# Minibinder design against Helicobacter shikimate kinase

The target was shikimate kinase from Helicobacter.

Target sequence: MMGIKSASTKDNIILIGFMGSGKSSIGEFLSRKISYDFIDSDKKISEITKLSISEIFHLYGEQYFRILEKDFITQYKNIKKHIIATGGGMPIFNDVRGMGKIFFLKADFEVLYHRICNTNTRPLLQNKQKTYEIFMQRQEKYHQSSDYIINANQSIEKITEDILKILNPSSDT

Starting binder sequence: QSKKEFKKALREFFQDMDEAFESFIKRNEKKMRKNGDSEEDIDRFEVRVNRFMAAFVIALIQFVRNN

Structure prediction before any mutation:
Amino acid sequence: MMGIKSASTKDNIILIGFMGSGKSSIGEFLSRKISYDFIDSDKKISEITKLSISEIFHLYGEQYFRILEKDFITQYKNIKKHIIATGGGMPIFNDVRGMGKIFFLKADFEVLYHRICNTNTRPLLQNKQKTYEIFMQRQEKYHQSSDYIINANQSIEKITEDILKILNPSSDT
Amino acid sequence: QSKKEFKKALREFFQDMDEAFESFIKRNEKKMRKNGDSEEDIDRFEVRVNRFMAAFVIALIQFVRNN
């Protein structure tokens, strides 16, 4: 153990960013590369409630979801060796600093919007202009909440490589 | 109509409850700091209350769905 880094909550990897930025896909891919466990907060909330995120919002309202989102943070802020993919609103409505190393997966709006339309994820977005307004409103908070900004206009492989370069400097550097 | 009114009331309840629990936590954290409790103990208290709130609202929704 002497001279070998031990795991701490500060070594957790927290992925933030707007929908379509690849948080879950990158988190899963990265978890296999570094032998960390992977959790997606929205998927976990859906599993616990047996409801989709869309159903939660439409049936019971945003505040019910925010209560569950706060509980997720409370439950997972002290675990170790995890990659956590956050829902797009989590760093907007909660303080996520101190949960680990926070990577903002930043991409151009057009790239993100194209990915959203192709995946049929969050079909609730009624028009592009409204989506753009939400995107613009959130960029500063994502930036302020993050330790690192990653160019997410790239392939999953390249994004993962960029993250790994940050994570795996020499143990003495 | 009555289903719409119930859903509206339930959403308002979640808002009120979240505010009440936040106030409860803040009041007790102030008392704990005055008493010399560690920040670790204060964090554990907050964790317990938030976990209780989440369990309560999940159970409430489960009851509503089944009745």

All structures and binding effects described here came from computation rather than measurement.

## 1. D18E

It was through D18E that the binder was first modified, and its predicted affinity fell sharply. On binder helix 1, Asp18 had hydrogen-bonded to target Gln63, rested against Ile67 and formed a salt bridge with Lys70. Glutamate kept the charge and added one methylene, but the candidate could not be placed reliably, so no contacts explained the loss.

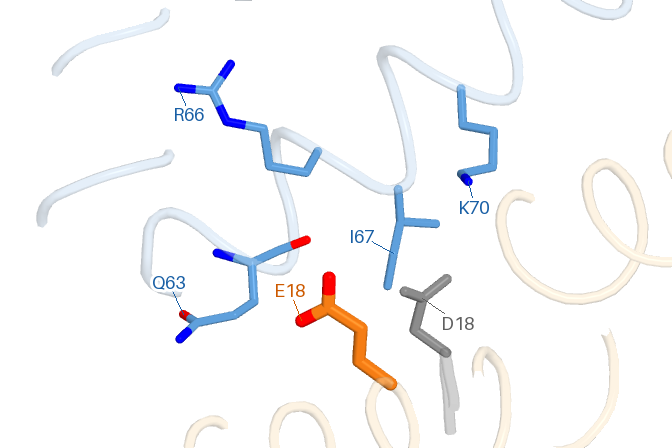
D18E, with the old side chain in gray, the new one in orange, and target Gln63, Arg66, Ile67 and Lys70 in blue. These views use one predicted model apiece and draw its polar contacts as dashes; the text follows the consensus of the predictions, so the two can differ.

## 2. K7Y

According to the structural model, K7Y left binding essentially unaffected. Lys7 on binder helix 1 had only grazed target Leu59. The tyrosine lay against target Tyr60, while binder Arg11 lost its hydrogen bond to the target's His58 backbone, perhaps an even trade. The starting design remained the running best.

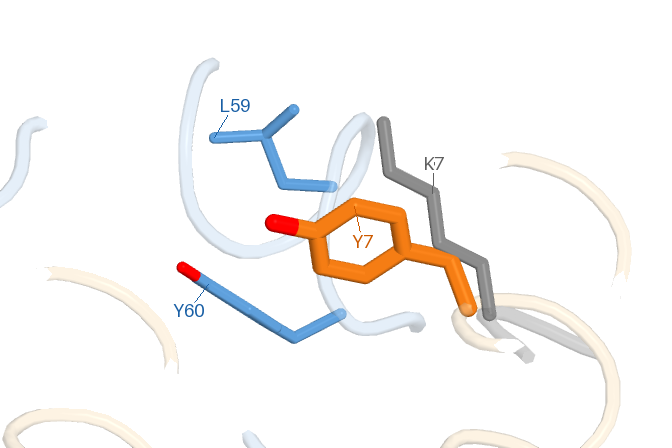
K7Y beside target Leu59 and Tyr60.

## 3. F14L/A54R

Computationally, the binder carrying F14L/A54R bound far less favorably than the running best. Binder Phe14 had nestled among target Gln63, Tyr64 and Ile67, and Ala54 on binder helix 2 had touched target Asp71. No dependable binding arrangement emerged. Either losing the aromatic ring or crowding arginine into alanine's space could have been responsible.

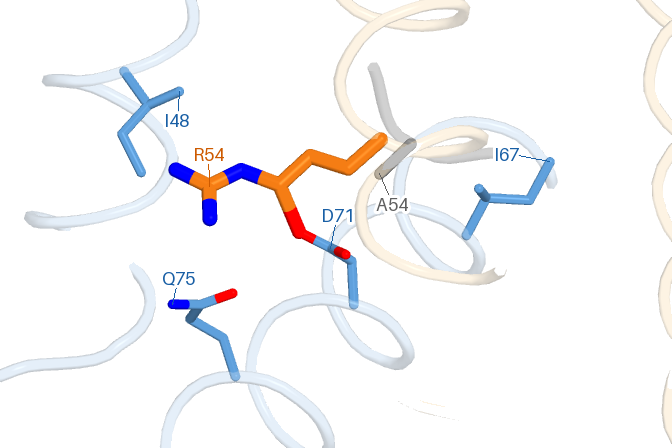
A54R with target Ile48, Ile67, Asp71 and Gln75.

## 4. D18S

Introducing D18S lowered predicted binding. The small, neutral serine could not reproduce aspartate's salt bridge with target Lys70 and offered less surface to Gln63 and Ile67. The candidate's placement was uncertain, however, so the cause remained open.

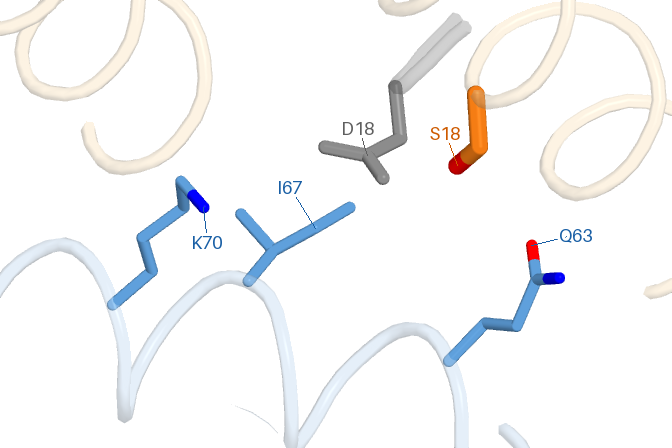
D18S near target Gln63, Ile67 and Lys70.

## 5. M53L

With M53L, the binder's predicted affinity rose. Both side chains at this helix 2 position leaned on target Ile67, and the branched, less flexible leucine may have fitted that hydrophobic surface better. Elsewhere, binder Arg11 gained a hydrogen bond to the target's Phe57 backbone and left Tyr60, while binder Arg65 lost its bond to the target's Thr49 backbone. This candidate became the running best.

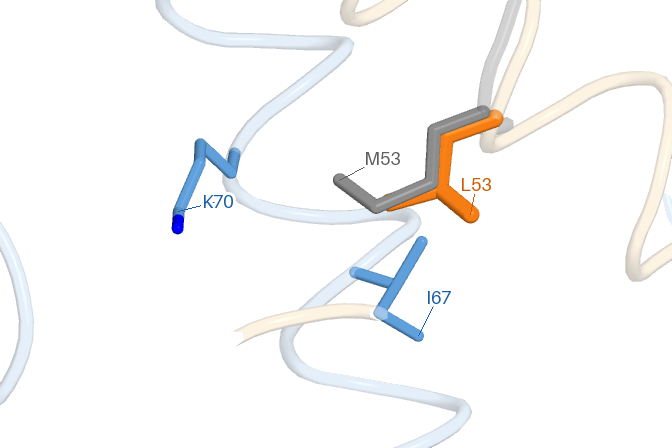
M53L with target Ile67 and Lys70.

## 6. R11Q/I61G

In the structural model, R11Q/I61G increased binding. Arg11 on binder helix 1 had hydrogen-bonded to the target backbone at Phe57 and His58. Glutamine kept the His58 bond and a contact with target Gly61, and also touched Tyr60.

On binder helix 2, Ile61 had covered target Tyr60 and Tyr64, whereas glycine bonded to Tyr60 through its backbone. Removing the side chain may have allowed a closer approach, since binder Phe14 also reached target Tyr60 and binder Lys7 bonded to target His58. Both changes were carried forward, their separate effects unknown.

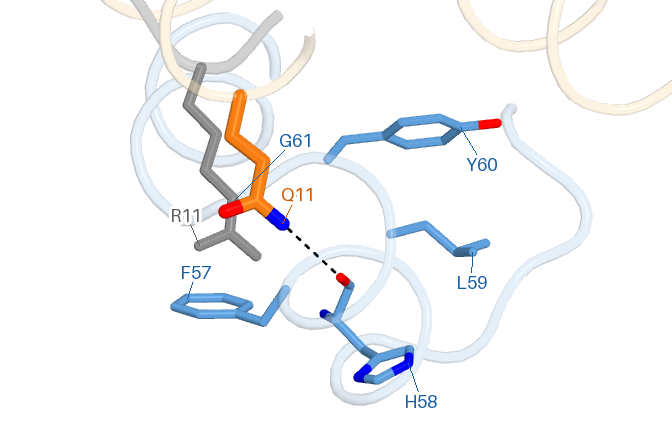
R11Q alongside the target stretch from Phe57 to Gly61.

## 7. Q11V/L53M

The candidate carrying Q11V/L53M was computed to bind much less favorably than the running best. Valine, lacking glutamine's amide, lost the hydrogen bond to the target's His58 backbone and the contact with Tyr60, keeping only Gly61. Methionine still met target Ile67, but binder Asn50 parted from target Lys70. Both the missing bond and the reversal of M53L plausibly contributed.

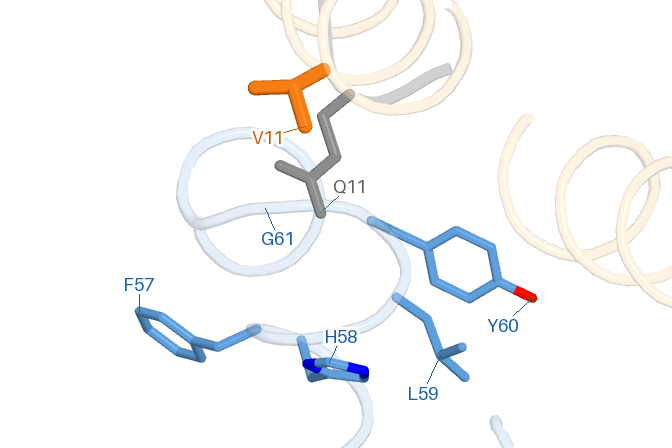
Q11V with target Phe57, His58, Leu59, Tyr60 and Gly61.

## 8. V47A

Introducing V47A raised predicted binding. Alanine on binder helix 2 touched target Thr74 as valine had, and its smaller size and greater helix propensity may have helped the helix settle. Binder Glu46 now reached Thr74 too, binder Arg51 hydrogen-bonded to target Gln75, and binder Ile58 met target Thr49. Binder Asn50 and Arg65 lost their respective contacts with target Lys70 and Leu51. The change was kept.

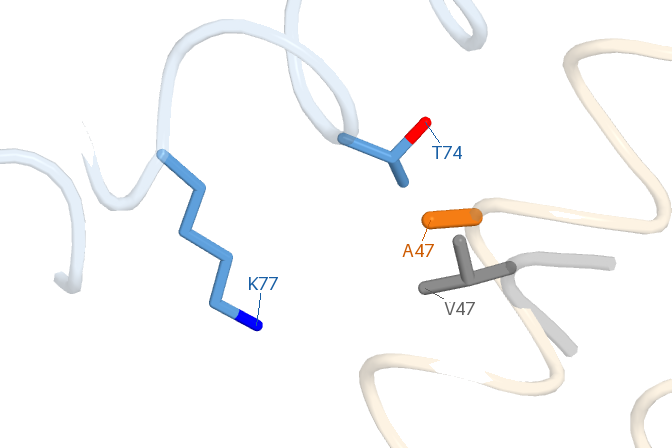
V47A beside target Thr74 and Lys77.

## 9. F14H

When the binder was modified through F14H, its expected affinity dropped steeply. Phe14 had sat against the target's Tyr60 and Tyr64 rings. The smaller, more polar histidine probably suited this aromatic patch poorly, although there was no reliable model of the complex to confirm it.

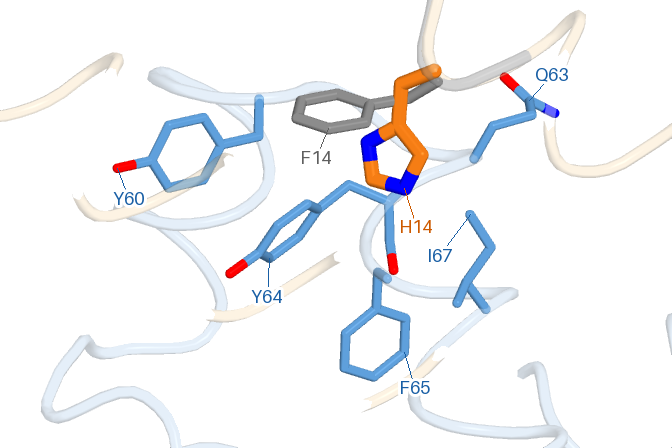
F14H laid onto the earlier design's pose, with target Tyr60, Gln63, Tyr64, Phe65 and Ile67.

## 10. Q15K/E29M

According to the model, Q15K/E29M increased binding. On binder helix 1, Lys15 lay against target Gln63 as glutamine had, and position 29 made no lasting target contact before or after. Binder Gln11 gained a hydrogen bond to the target's His58 backbone, and binder Asn50 returned to target Lys70. The pair made the binder's net charge more positive, but neither residue's own contacts explained the gain. Both changes entered the running best.

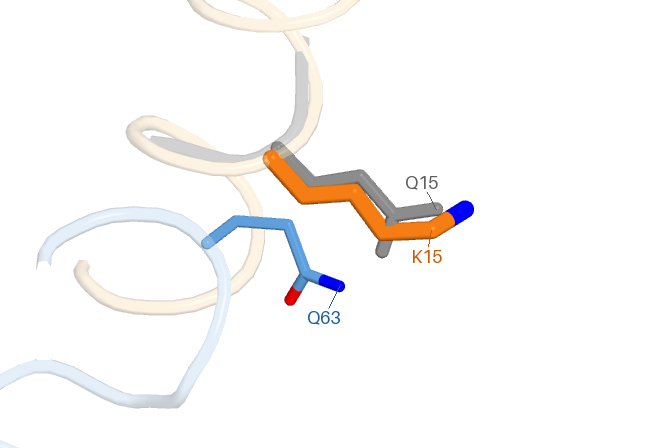
Q15K next to target Gln63.

## 11. A47L/R51K

Computationally, the binder carrying A47L/R51K bound less well than the running best. Leucine extended the contact with target Thr74 to Gln75. Arg51 on binder helix 2 had formed a salt bridge with target Asp71 and a hydrogen bond with Gln75, whereas lysine hardly reached Asp71. Losing that double link, or adding bulk at position 47, may have outweighed a new salt bridge between binder Glu46 and target Lys77.

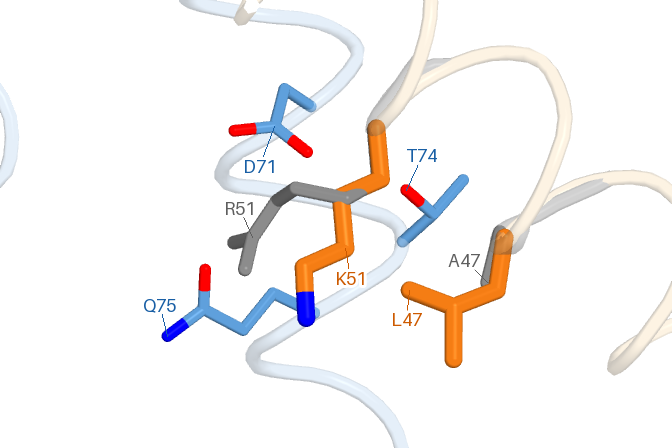
A47L/R51K with target Asp71, Thr74 and Gln75.

## 12. D18R/R65K

Introducing D18R/R65K left predicted binding about level. Binder Arg18 gave up aspartate's salt bridge with target Lys70, but bonded to Gln63 and lay along Arg66 and Ile67. Lys70 also exchanged binder Glu22 for Glu46 as a partner. Near the end of binder helix 2, Lys65 only brushed target Tyr60 and Leu51, loosening arginine's contact with the latter. The gains may have offset the losses, suggesting that an acid at position 18 was not essential. Neither change was kept.

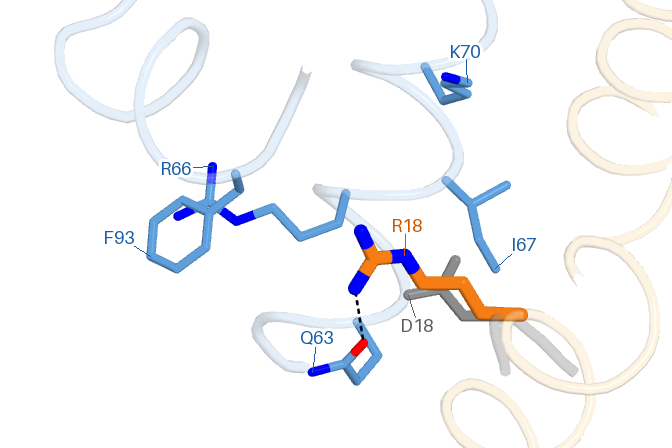
D18R among target Gln63, Arg66, Ile67, Lys70 and Phe93.

## 13. F14Y/V57L

It was through F14Y/V57L that the binder was next modified, and its predicted affinity fell greatly. Tyr14 retained target Tyr60 and Tyr64 and added Gln63. Leu57 on binder helix 2 kept valine's contacts with target Tyr64 and Ile67, and its backbone bonded to Tyr64. However, binder Lys7 lost contacts with target His58, and binder Leu10 left target Tyr60. The added bulk may have displaced the start of helix 1.

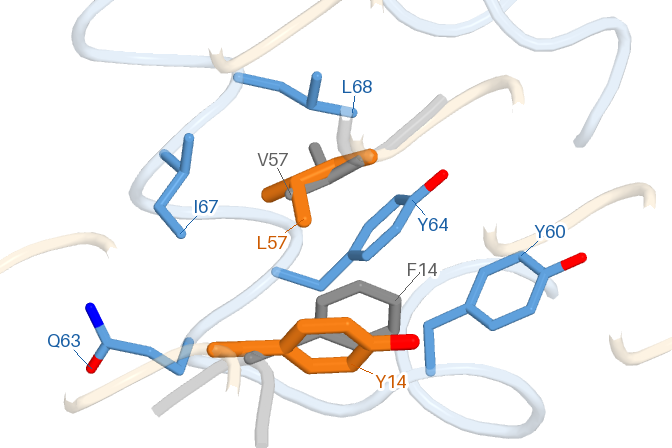
F14Y/V57L with target Tyr60, Gln63, Tyr64, Ile67 and Leu68.

## 14. F14Y

The structural model indicated that F14Y alone decreased binding. The ring exchanged target Tyr60 for Gln63 while staying on Tyr64, and binder Lys7 and Leu10 lost the same contacts as in the previous candidate. As with histidine, a polar group seemed poorly accommodated here. The milder decline suggested that V57L had added to the harm, at least alongside tyrosine.

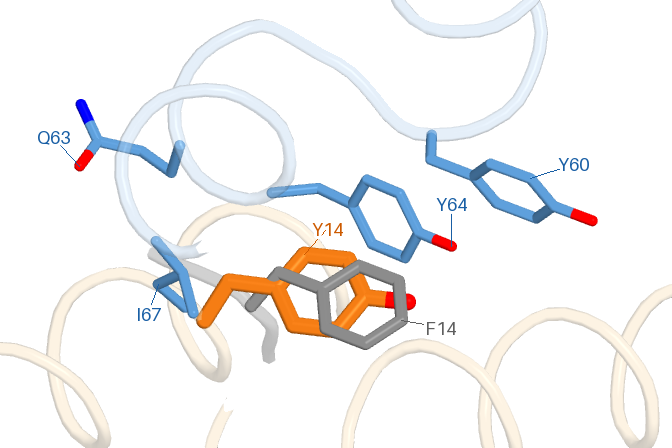
F14Y beside target Tyr60, Gln63, Tyr64 and Ile67.

## 15. Q11H/R51W

In the computation, the binder carrying Q11H/R51W bound less favorably than the running best. Histidine hydrogen-bonded to the target backbone at Leu59 and Gly61 instead of His58. Tryptophan made only a backbone hydrogen bond to target Asp71, giving up arginine's salt bridge there and its bond to Gln75. That loss echoed candidate 11 and was a plausible cause, though neither candidate isolated it.

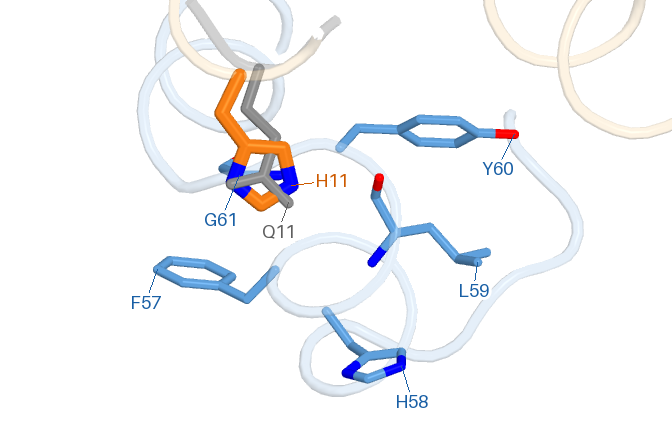
Q11H alongside target residues Phe57 through Gly61.

## 16. D18Q/A47Q

Introducing D18Q/A47Q lowered modelled binding. Binder Gln18 touched target Gln63 and Ile67 but, being neutral, lost the salt bridge to Lys70, and binder Glu22 lost its bridge too. Binder Gln47 stayed on target Thr74, while binder Glu46 left it. Unlike in candidate 12, no new acid paired with Lys70. That, or the bulk at position 47, may have caused the decline.

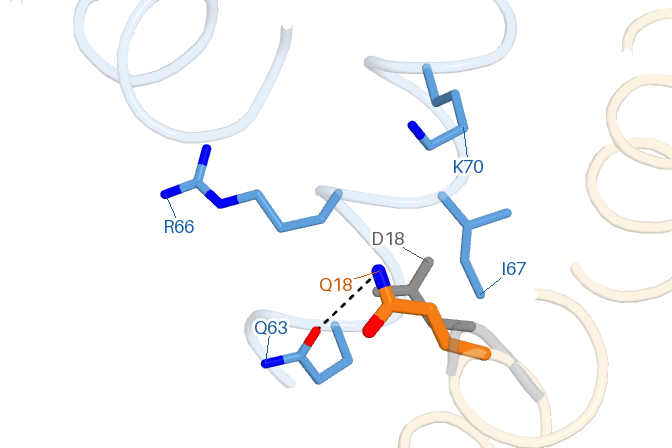
D18Q near target Gln63, Arg66, Ile67 and Lys70.

## 17. L53Y

With L53Y, the binder's predicted affinity fell markedly. Tyrosine kept leucine's contact with target Ile67 and extended to Asp71. Binder helix 2 gained several contacts, but on helix 1, Lys7 and Leu10 lost contacts with target His58 and Tyr60, respectively. The large ring may have tilted the binder away from that end of the site.

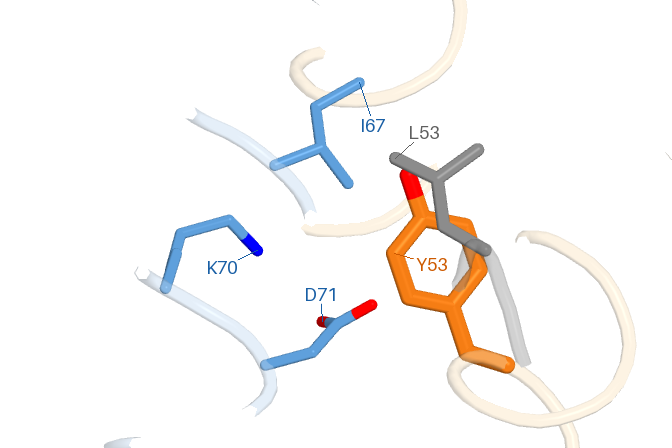
L53Y with target Ile67, Lys70 and Asp71.

## The resulting design

Candidate 10 was the best overall. It carried R11Q/Q15K/E29M/V47A/M53L/I61G and was predicted to bind far better than the starting design.

Final binder sequence: QSKKEFKKALQEFFKDMDEAFESFIKRNMKKMRKNGDSEEDIDRFEARVNRFLAAFVIALGQFVRNN

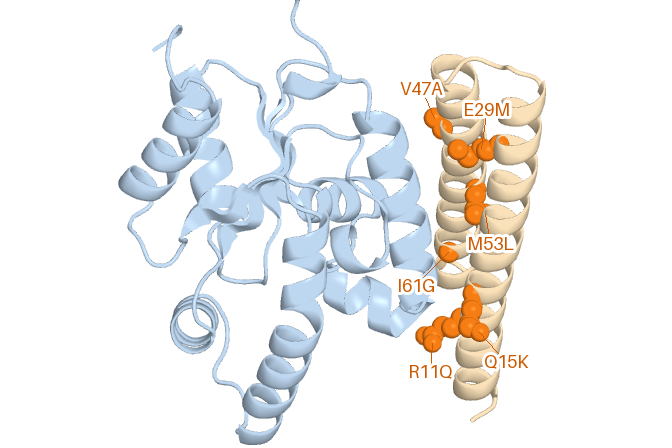
The whole final complex, with the target in pale blue, the binder in pale orange and the side chains that differ from the start as orange spheres.

## What the predictions favored

The predictions favored a closely fitted hydrophobic center: binder Phe14 against target Tyr60 and Tyr64, binder Val57 against target Tyr64 and Ile67, and binder Leu53 against that same Ile67. Small residues suited the flanks on helix 2, with Ala47 facing target Thr74 and binder Gly61, introduced only together with Gln11, facing target Tyr60.

Around this center, the favored design used polar side chains. Binder Lys7 and Gln11 hydrogen-bonded to target His58, binder Arg51 linked target Asp71 and Gln75, binder Asp18 and Glu22 paired with target Lys70, and binder Asp43 paired with target Lys77.

Single changes argued against histidine or tyrosine at binder position 14, tyrosine at 53, and glutamate or serine at 18. Paired changes argued less firmly against larger residues at 47, 54 and 57, and against replacing Gln11 or Arg51. Extra local contacts from a bigger side chain were no assurance of better predicted binding, especially when helix 1 lost contacts with target His58 and Tyr60.